User: The target is the RNA-binding S4 domain-containing protein from Eubacteriales, and I have a starting nanobody against it. Residues are counted straight along each chain.
Target sequence: MKQQISIDTPFIRLCDLLKYSGAAETGGQAKLVIQSGEVLVNGEVCTMRGKKLYHGDVAAYGGAEYEVCAPSSGSPAPEDPDTAAQPNTPHAGT
Starting nanobody sequence: QVQLQESGGGLVQAGGSLRVSCAASGRIDSSYAMAWFRQAPGKEREFLAAMVKPGIKIYGDSVRGRFTISRDYAKNSVDLQLDGLRPEDTAVYYCAAWRIDRSRLSEAAVEYWGQGTQVTVSS

Predicted complex (target, then binder):
């Protein structure tokens, strides 16, 4: 099973990913499974519960995969219409 | 008497688009995650998408980039944009909410359910 975790920040911490995806019921459970070596990040065991996951990173646990989708670091062009374009006429030059 | 009320369902042709909306009462504020599920005839209820907290969205495998969740915290509503609809997407679409500190997407963690809105996709 695969899920996509779409964030509007540059990263999400591994423990938060497991908690918010429902892979772990609590932050304490997330800590336990990470520290026991049951979680992979990009195919390699990760025991750092605070590991930052960026766009394209994949966490795997319990037969499921969670792919992070994030804006690139420092990118000014998010998909959010409130930040992507101004509805006013642009040749007024604000 | 907190309520979730869906709208925007209806009949649409295959390949078409539809937007379903869910209005939440004031008790359901930014401390709640909101999500969409669906249940097709003869199938179990299926998770589609969640807005867990500002800036964190989760999509199930079945949406495959066709569905987009958005949430307007000022209007206290959550929408699901349904694009590229197929007859297999015919289902009742349910709005759901739970407190963010639960951090679960299972039906057992859902605190509030809407009544559902029917989406029917004709071939």
Every structure and every binding outcome we discuss is computed by a model, not measured in a laboratory.
First mutant: hey, Gly55Lys in CDR2 together with Leu105Ile in CDR3: good idea or bad idea for binding?

Expert: Bad idea; predicted binding drops sharply, so the starting design stays the best so far. Gly55 pairs backbone to backbone with the target's Asp8, while Leu105 only grazes Gln3, Ser21 and Gly22. With both mutations, the model no longer places the nanobody reliably. A long side chain where glycine had none may be part of the trouble, but this mutant can't separate the two changes.

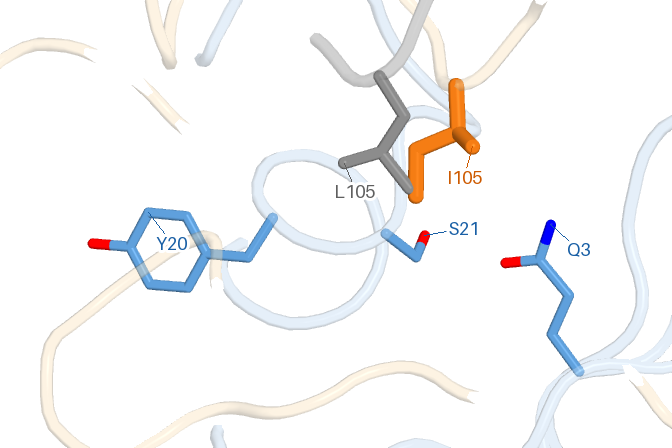
Close-up of Leu105Ile near target residues Gln3, Tyr20 and Ser21, with the old side chain gray, the new one orange and the target's residues blue. Here and below, any dashes link polar atoms that lie close in one sampled model; the text counts only contacts that most of the models share.

User: Staying in CDR2, is the Ile56Met plus Lys57Arg mutant a stronger binder than the best design so far?

Expert: Yes, it is predicted to be stronger, and both mutations are carried forward. Ile56 packs against the target's Ile7 and Tyr20; Met56 keeps those contacts and adds Ile5 and Ile12. Arg57 keeps the backbone pairing with Ser6 that Lys57 had and gains a salt bridge to Asp8. Binder residue Tyr59 also comes to rest on Gln4. The likely reason is more greasy contact plus a new charge pairing, though the two can't be credited separately here.

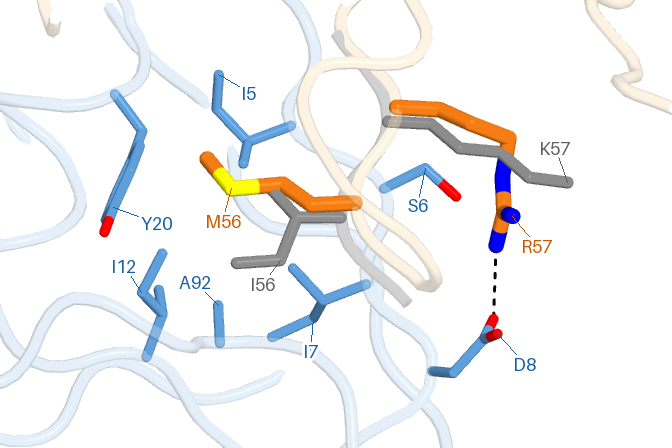
Close-up of Ile56Met and Lys57Arg, with target residues including Ile5, Ser6, Ile7, Asp8, Ile12 and Tyr20.

User: What consequence does Arg104Asp, in CDR3, have for the binding of the nanobody to the target?

Expert: Binding is predicted to become much weaker, so Arg104 stays. In the best design so far, Arg104 lies against the target's Glu25 and forms a salt bridge with it. Asp104 loses both and makes only slight contact with Gly22. The nearby binder residue Ser103 gains contact with Tyr20, which evidently doesn't compensate. The simplest inference is charge: an acid now sits where a base used to face an acid.

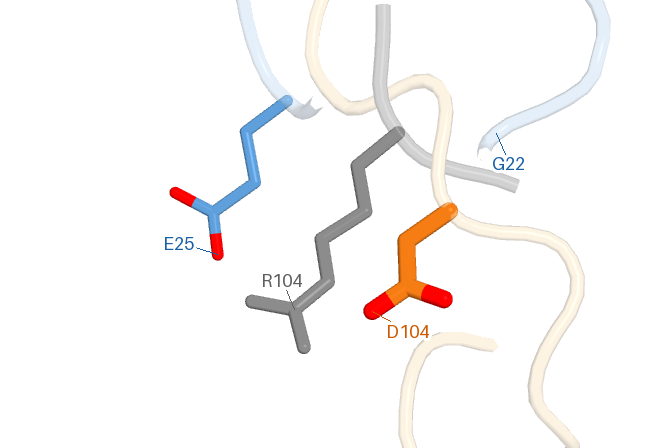
Close-up of Arg104Asp near target residues Gly22 and Glu25.

User: Should I prioritize Pro54Thr, in CDR2, when choosing which binders to make?

Expert: No, deprioritize it; binding is predicted to fall, and Pro54 is kept. Neither proline nor threonine has a lasting contact with the target. The one recorded change is elsewhere: binder residue Asp61 no longer packs on the target's Lys2. That may contribute, but the contacts don't show how position 54 would cause it.

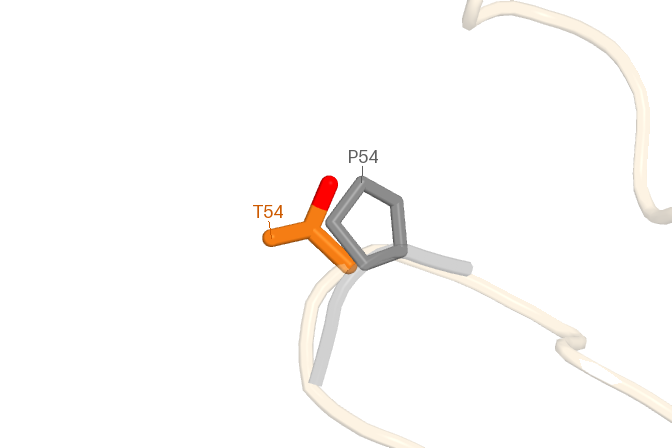
Close-up of Pro54Thr, where no target residue is close enough to be drawn.

User: I need a binder at least as good as the best design so far. Does the Tyr59Arg mutant, also in CDR2, clear that bar?

Expert: No, it is expected to fall well short, and Tyr59 remains. Tyr59 pairs through its backbone with the target's Gln4, and its side chain packs on Gln4 and Ser6. With Arg59, the model can't settle on a dependable binding arrangement. Replacing an aromatic ring with a flexible, charged chain probably gives up that packing.

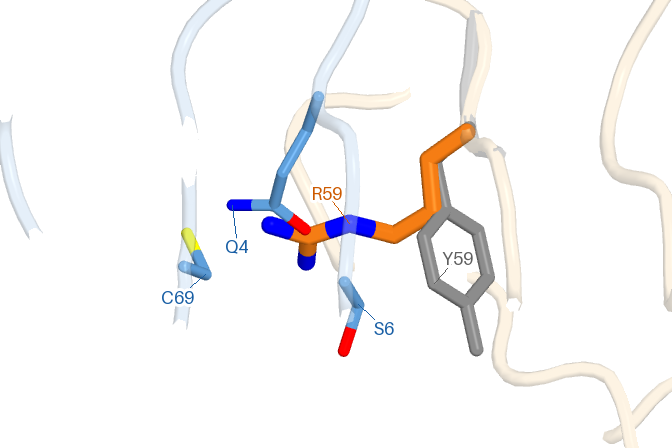
Close-up of Tyr59Arg laid onto the earlier design's pose, with target residues Gln4, Ser6 and Cys69.

User: Hey, Gly55Leu combined with Ile58Arg, both in CDR2: good idea or bad idea for binding?

Expert: Bad idea; predicted binding drops heavily, and neither mutation is kept. Before the change, Gly55 has its backbone pairing with Asp8, and Ile58 packs on the target's Gln3, Ile5 and Ser21. Afterwards, neither residue has a trustworthy placement. A charged arginine is probably a poor replacement for a greasy side chain beside Ile5, but Gly55Leu could be equally to blame.

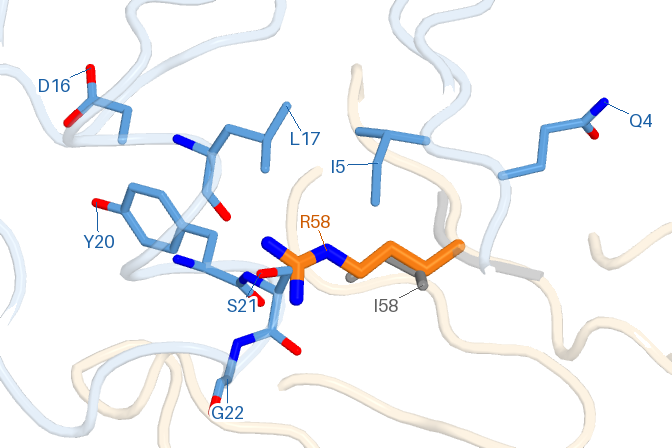
Close-up of Ile58Arg laid onto the earlier design's pose, with target residues including Gln4, Ile5, Tyr20 and Ser21.

User: Is the Met56Gln mutant a stronger binder than the best design so far?

Expert: No, it is predicted to be far weaker, so Met56 stays. Met56 sits among the target's Ile5, Ile7, Ile12 and Tyr20. Glutamine is similar in length but polar, and with it the predicted complex loses its definition. This mutation came alone, so it points to position 56 itself: the mostly greasy surroundings probably disfavor a polar side chain.

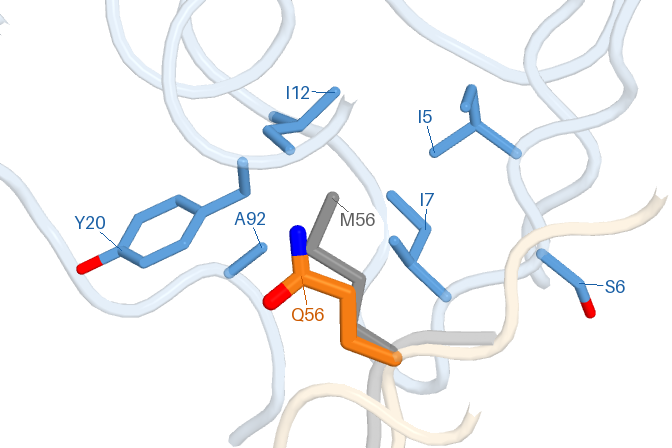
Close-up of Met56Gln laid onto the earlier design's pose, with target residues including Ile5, Ile7, Ile12 and Tyr20.

User: What consequence does Ile58Val have for the binding of the nanobody to the target?

Expert: Binding is predicted to become stronger, and Val58 is carried forward. Ile58 touches Gln3, Ile5 and Ser21; Val58 keeps the first two and lets go of Ser21. The gain therefore doesn't come from a longer list of contacts. One possible reading is that a slightly smaller greasy side chain fits better here.

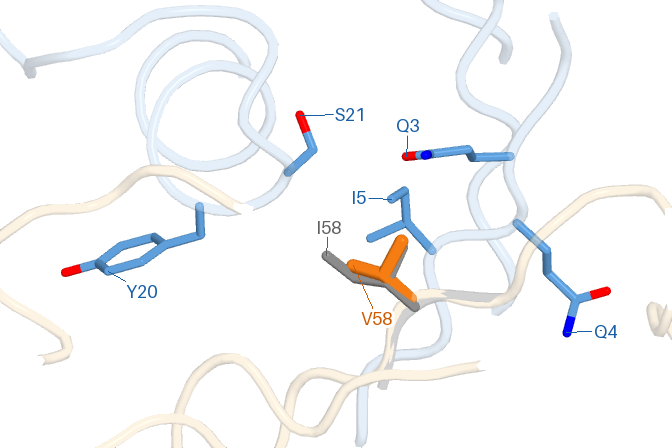
Close-up of Ile58Val, with target residues including Gln3, Ile5 and Ser21.

User: Should I prioritize Gly55His when choosing which binders to make?

Expert: No, deprioritize it; binding is predicted to fall steeply, and Gly55 is retained. The backbone link between Gly55 and the target's Asp8 is no longer reliably modelled once histidine is there. Here position 55 changes alone, so the loss belongs to this mutation. The added bulk is the likeliest problem.

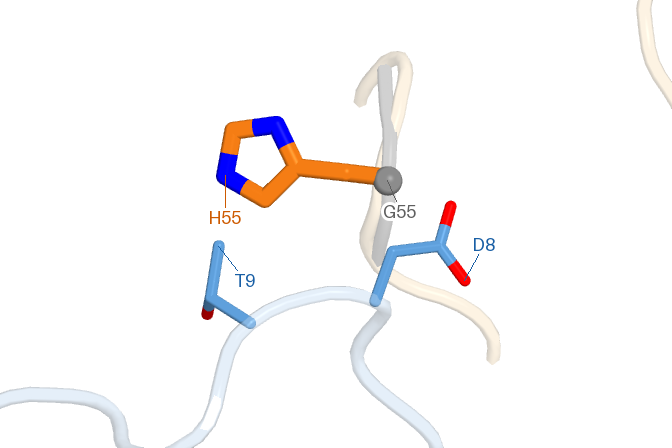
Close-up of Gly55His near target residues Asp8 and Thr9.

User: I need a binder at least as good as the best design so far. Does the Val58Tyr mutant clear that bar?

Expert: No, it is predicted to fall far short, so Val58 stays. Val58 packs on the target's Gln3 and Ile5, and with Tyr58 the model loses confidence in how the partners meet. Tyrosine is much larger than valine, so crowding is a reasonable inference, and it agrees with the predicted gain from trimming isoleucine to valine.

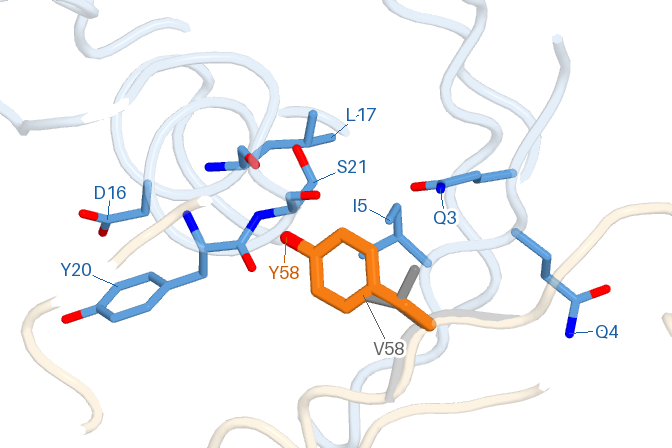
Close-up of Val58Tyr laid onto the earlier design's pose, with target residues including Gln3, Ile5, Tyr20 and Ser21.

User: Hey, Lys53Val in CDR2: good idea or bad idea for binding?

Expert: Bad idea; binding is predicted to drop, and Lys53 is kept. Lys53 rests against the target's Tyr20, and so does Val53. The contacts therefore don't explain the loss. Valine is shorter and uncharged, and either difference could matter.

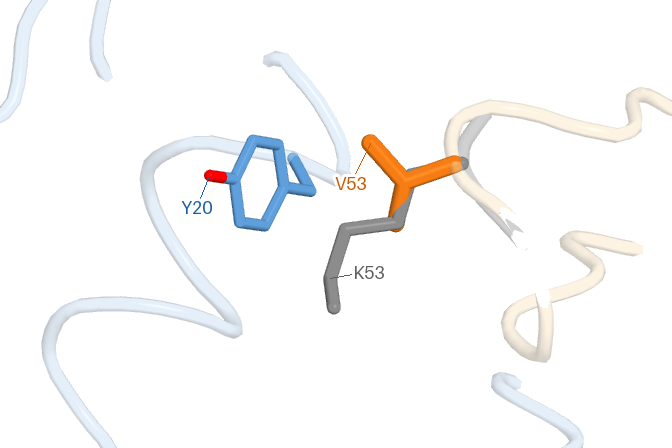
Close-up of Lys53Val beside target residue Tyr20.

User: Is the Pro54Glu mutant a stronger binder than the best design so far?

Expert: Yes, it is predicted to be stronger, and Glu54 is carried forward. Like Pro54, Glu54 has no lasting contact of its own. The visible change is at binder residue Arg57, which gains a further hydrogen bond to the target's Ser6 and packs on it. The benefit may be indirect, through Arg57, but the contacts don't prove that.

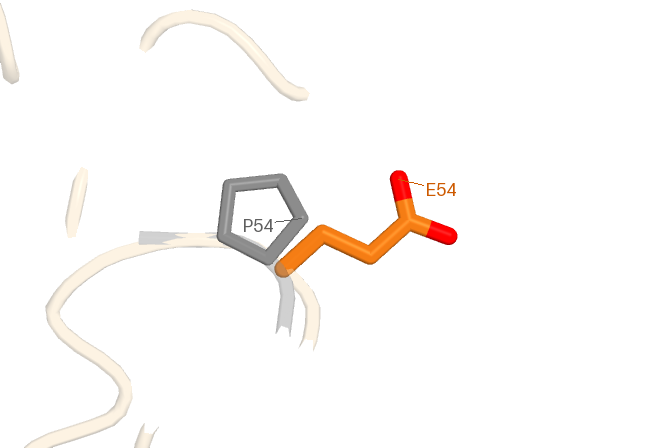
Close-up of Pro54Glu, where no target residue is close enough to be drawn.

User: What consequence does Tyr59Trp have for the binding of the nanobody to the target?

Expert: Binding is predicted to become much weaker, so Tyr59 remains. Its backbone pairing with Gln4 and its packing there are no longer dependably modelled with tryptophan. Trp59 is still aromatic, so an aromatic ring alone doesn't seem to be enough; its larger size may be the difficulty.

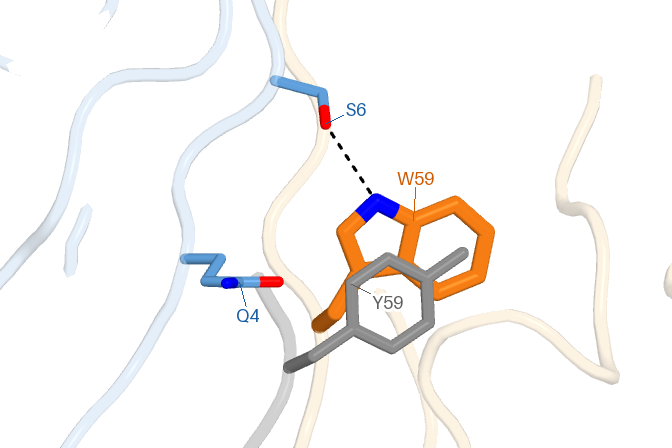
Close-up of Tyr59Trp near target residues Gln4 and Ser6.

User: Should I prioritize Arg104Lys with Leu105Tyr, both in CDR3, when choosing which binders to make?

Expert: No, deprioritize the pair; binding is predicted to fall, and both original residues stay. Arg104 bonds to the backbone of the target's Gly22 and packs on Gly22 and Glu25; Lys104 keeps only the Glu25 contact. Tyr105 actually gains, with hydrogen bonds to Gln3 and the Ser21 backbone and packing on both residues. Losing the Gly22 contacts may outweigh those gains, but the pair can't be untangled.

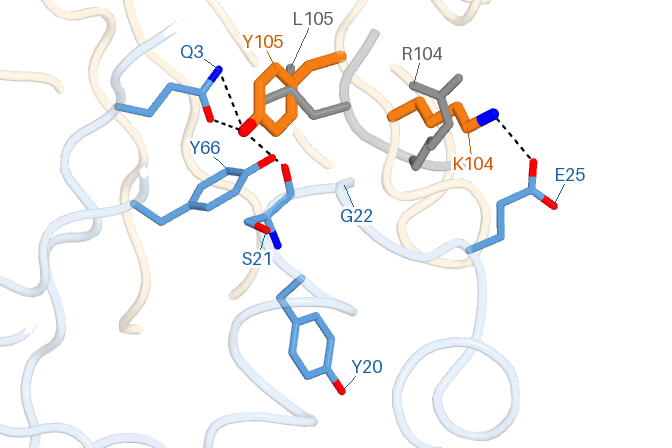
Close-up of Arg104Lys and Leu105Tyr, with the old binder laid onto the new pose and target residues including Gln3, Ser21, Gly22 and Glu25.

User: I need a binder at least as good as the best design so far. Does Met56Ile plus Arg57Lys, which restores the starting residues at both positions, clear that bar?

Expert: No, it is predicted to fall far short, so Met56 and Arg57 stay. Ile56 loses Ile5 and Ile12, while Lys57 keeps only the backbone pairing with Ser6, giving up the salt bridge to Asp8 and the other Ser6 contacts. The whole pose shifts, and Arg104 lets go of Gly22. New contacts from binder residues Val52 to Tyr20 and Ser103 to Lys19 don't make up for it. Lost greasy contact and lost charge pairing are both plausible causes.

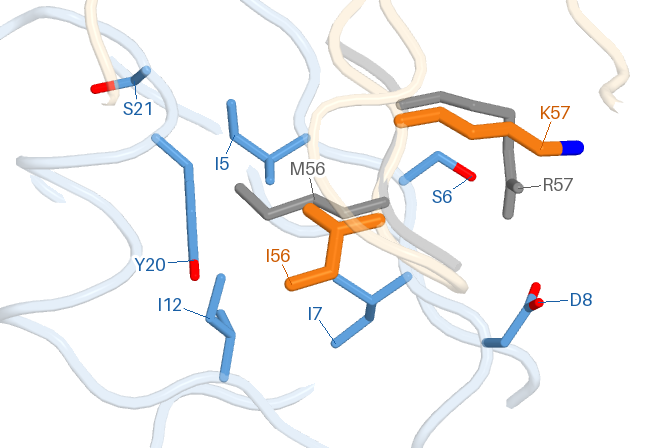
Close-up of Met56Ile and Arg57Lys, with target residues including Ile5, Ser6, Ile7, Asp8, Ile12 and Tyr20.

User: Hey, Ser103Gly in CDR3: good idea or bad idea for binding?

Expert: Good idea; predicted affinity rises, and Gly103 is carried forward. Neither serine nor glycine holds a lasting contact with the target, and neighboring Arg104 even loses its packing on Gly22. The contacts leave this improvement unexplained.

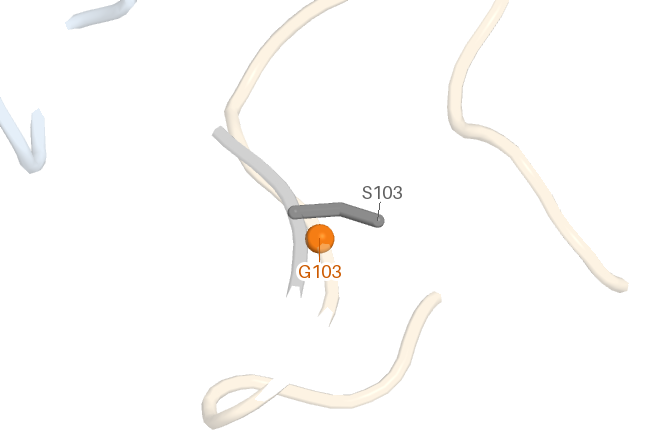
Close-up of Ser103Gly, where no target residue is close enough to be drawn.

User: Is the Leu105Ile mutant, this time with Gly55 left alone, a stronger binder than the best design so far?

Expert: No, it is predicted to be far weaker, so Leu105 stays. Both side chains pack on the target's Ser21, but with Ile105 the neighboring Arg104 loses its hydrogen bond to the Gly22 backbone. Leucine and isoleucine are equally greasy and differ in shape, so shape is the likelier issue.

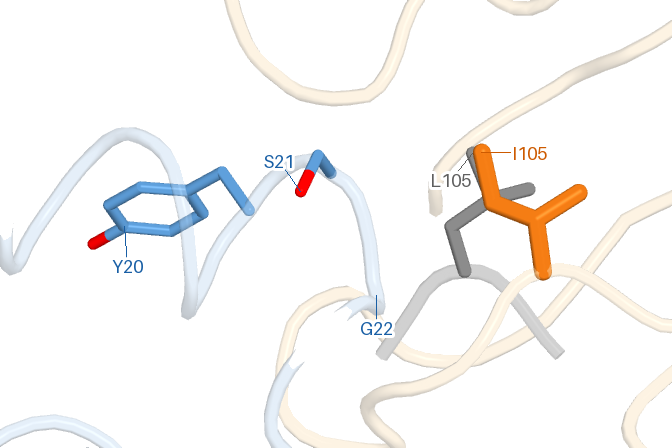
Close-up of Leu105Ile near target residues Tyr20, Ser21 and Gly22.

User: Which design is the overall best, then?

Expert: The one carrying Pro54Glu, Ile56Met, Lys57Arg, Ile58Val and Ser103Gly, predicted to bind far more strongly than the start.
Final nanobody sequence: QVQLQESGGGLVQAGGSLRVSCAASGRIDSSYAMAWFRQAPGKEREFLAAMVKEGMRVYGDSVRGRFTISRDYAKNSVDLQLDGLRPEDTAVYYCAAWRIDRGRLSEAAVEYWGQGTQVTVSS

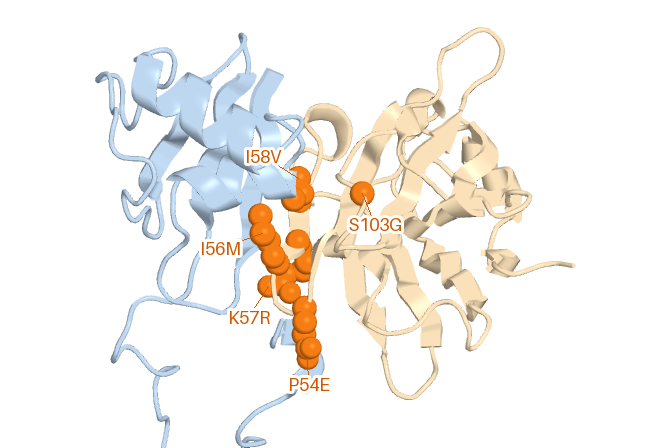
The whole final complex, with the target pale blue, the nanobody pale orange and the side chains that differ from the start shown as orange spheres.

User: What does this target want from a binder?

Expert: The predictions favor a CDR2 that runs along the target's strand from Gln3 to Asp8, supported by CDR3 near Ser21, Gly22 and Glu25. At 55, they favor glycine: histidine alone is costly, and the lysine and leucine mutants, each with a second mutation, also fail. At 56, they favor a long, greasy side chain such as methionine, not polar glutamine. Arginine looks best at 57, where it can reach Asp8 and Ser6, though it was only ever tested alongside changes at 56.

Position 58 favors small and greasy: valine over isoleucine, and not tyrosine. Arginine also fails there, though alongside Gly55Leu. Position 59 favors tyrosine over both arginine and tryptophan. Lys53 is worth keeping, for reasons the contacts don't reveal.

In CDR3, keep Arg104 and avoid an acid facing Glu25; lysine there is less certain, having been tested only with Tyr105. Leu105 is favored over isoleucine, while tyrosine remains unresolved for the same reason. Finally, positions without direct contacts still matter: the predictions favor Glu54 and Gly103, perhaps through their neighbors.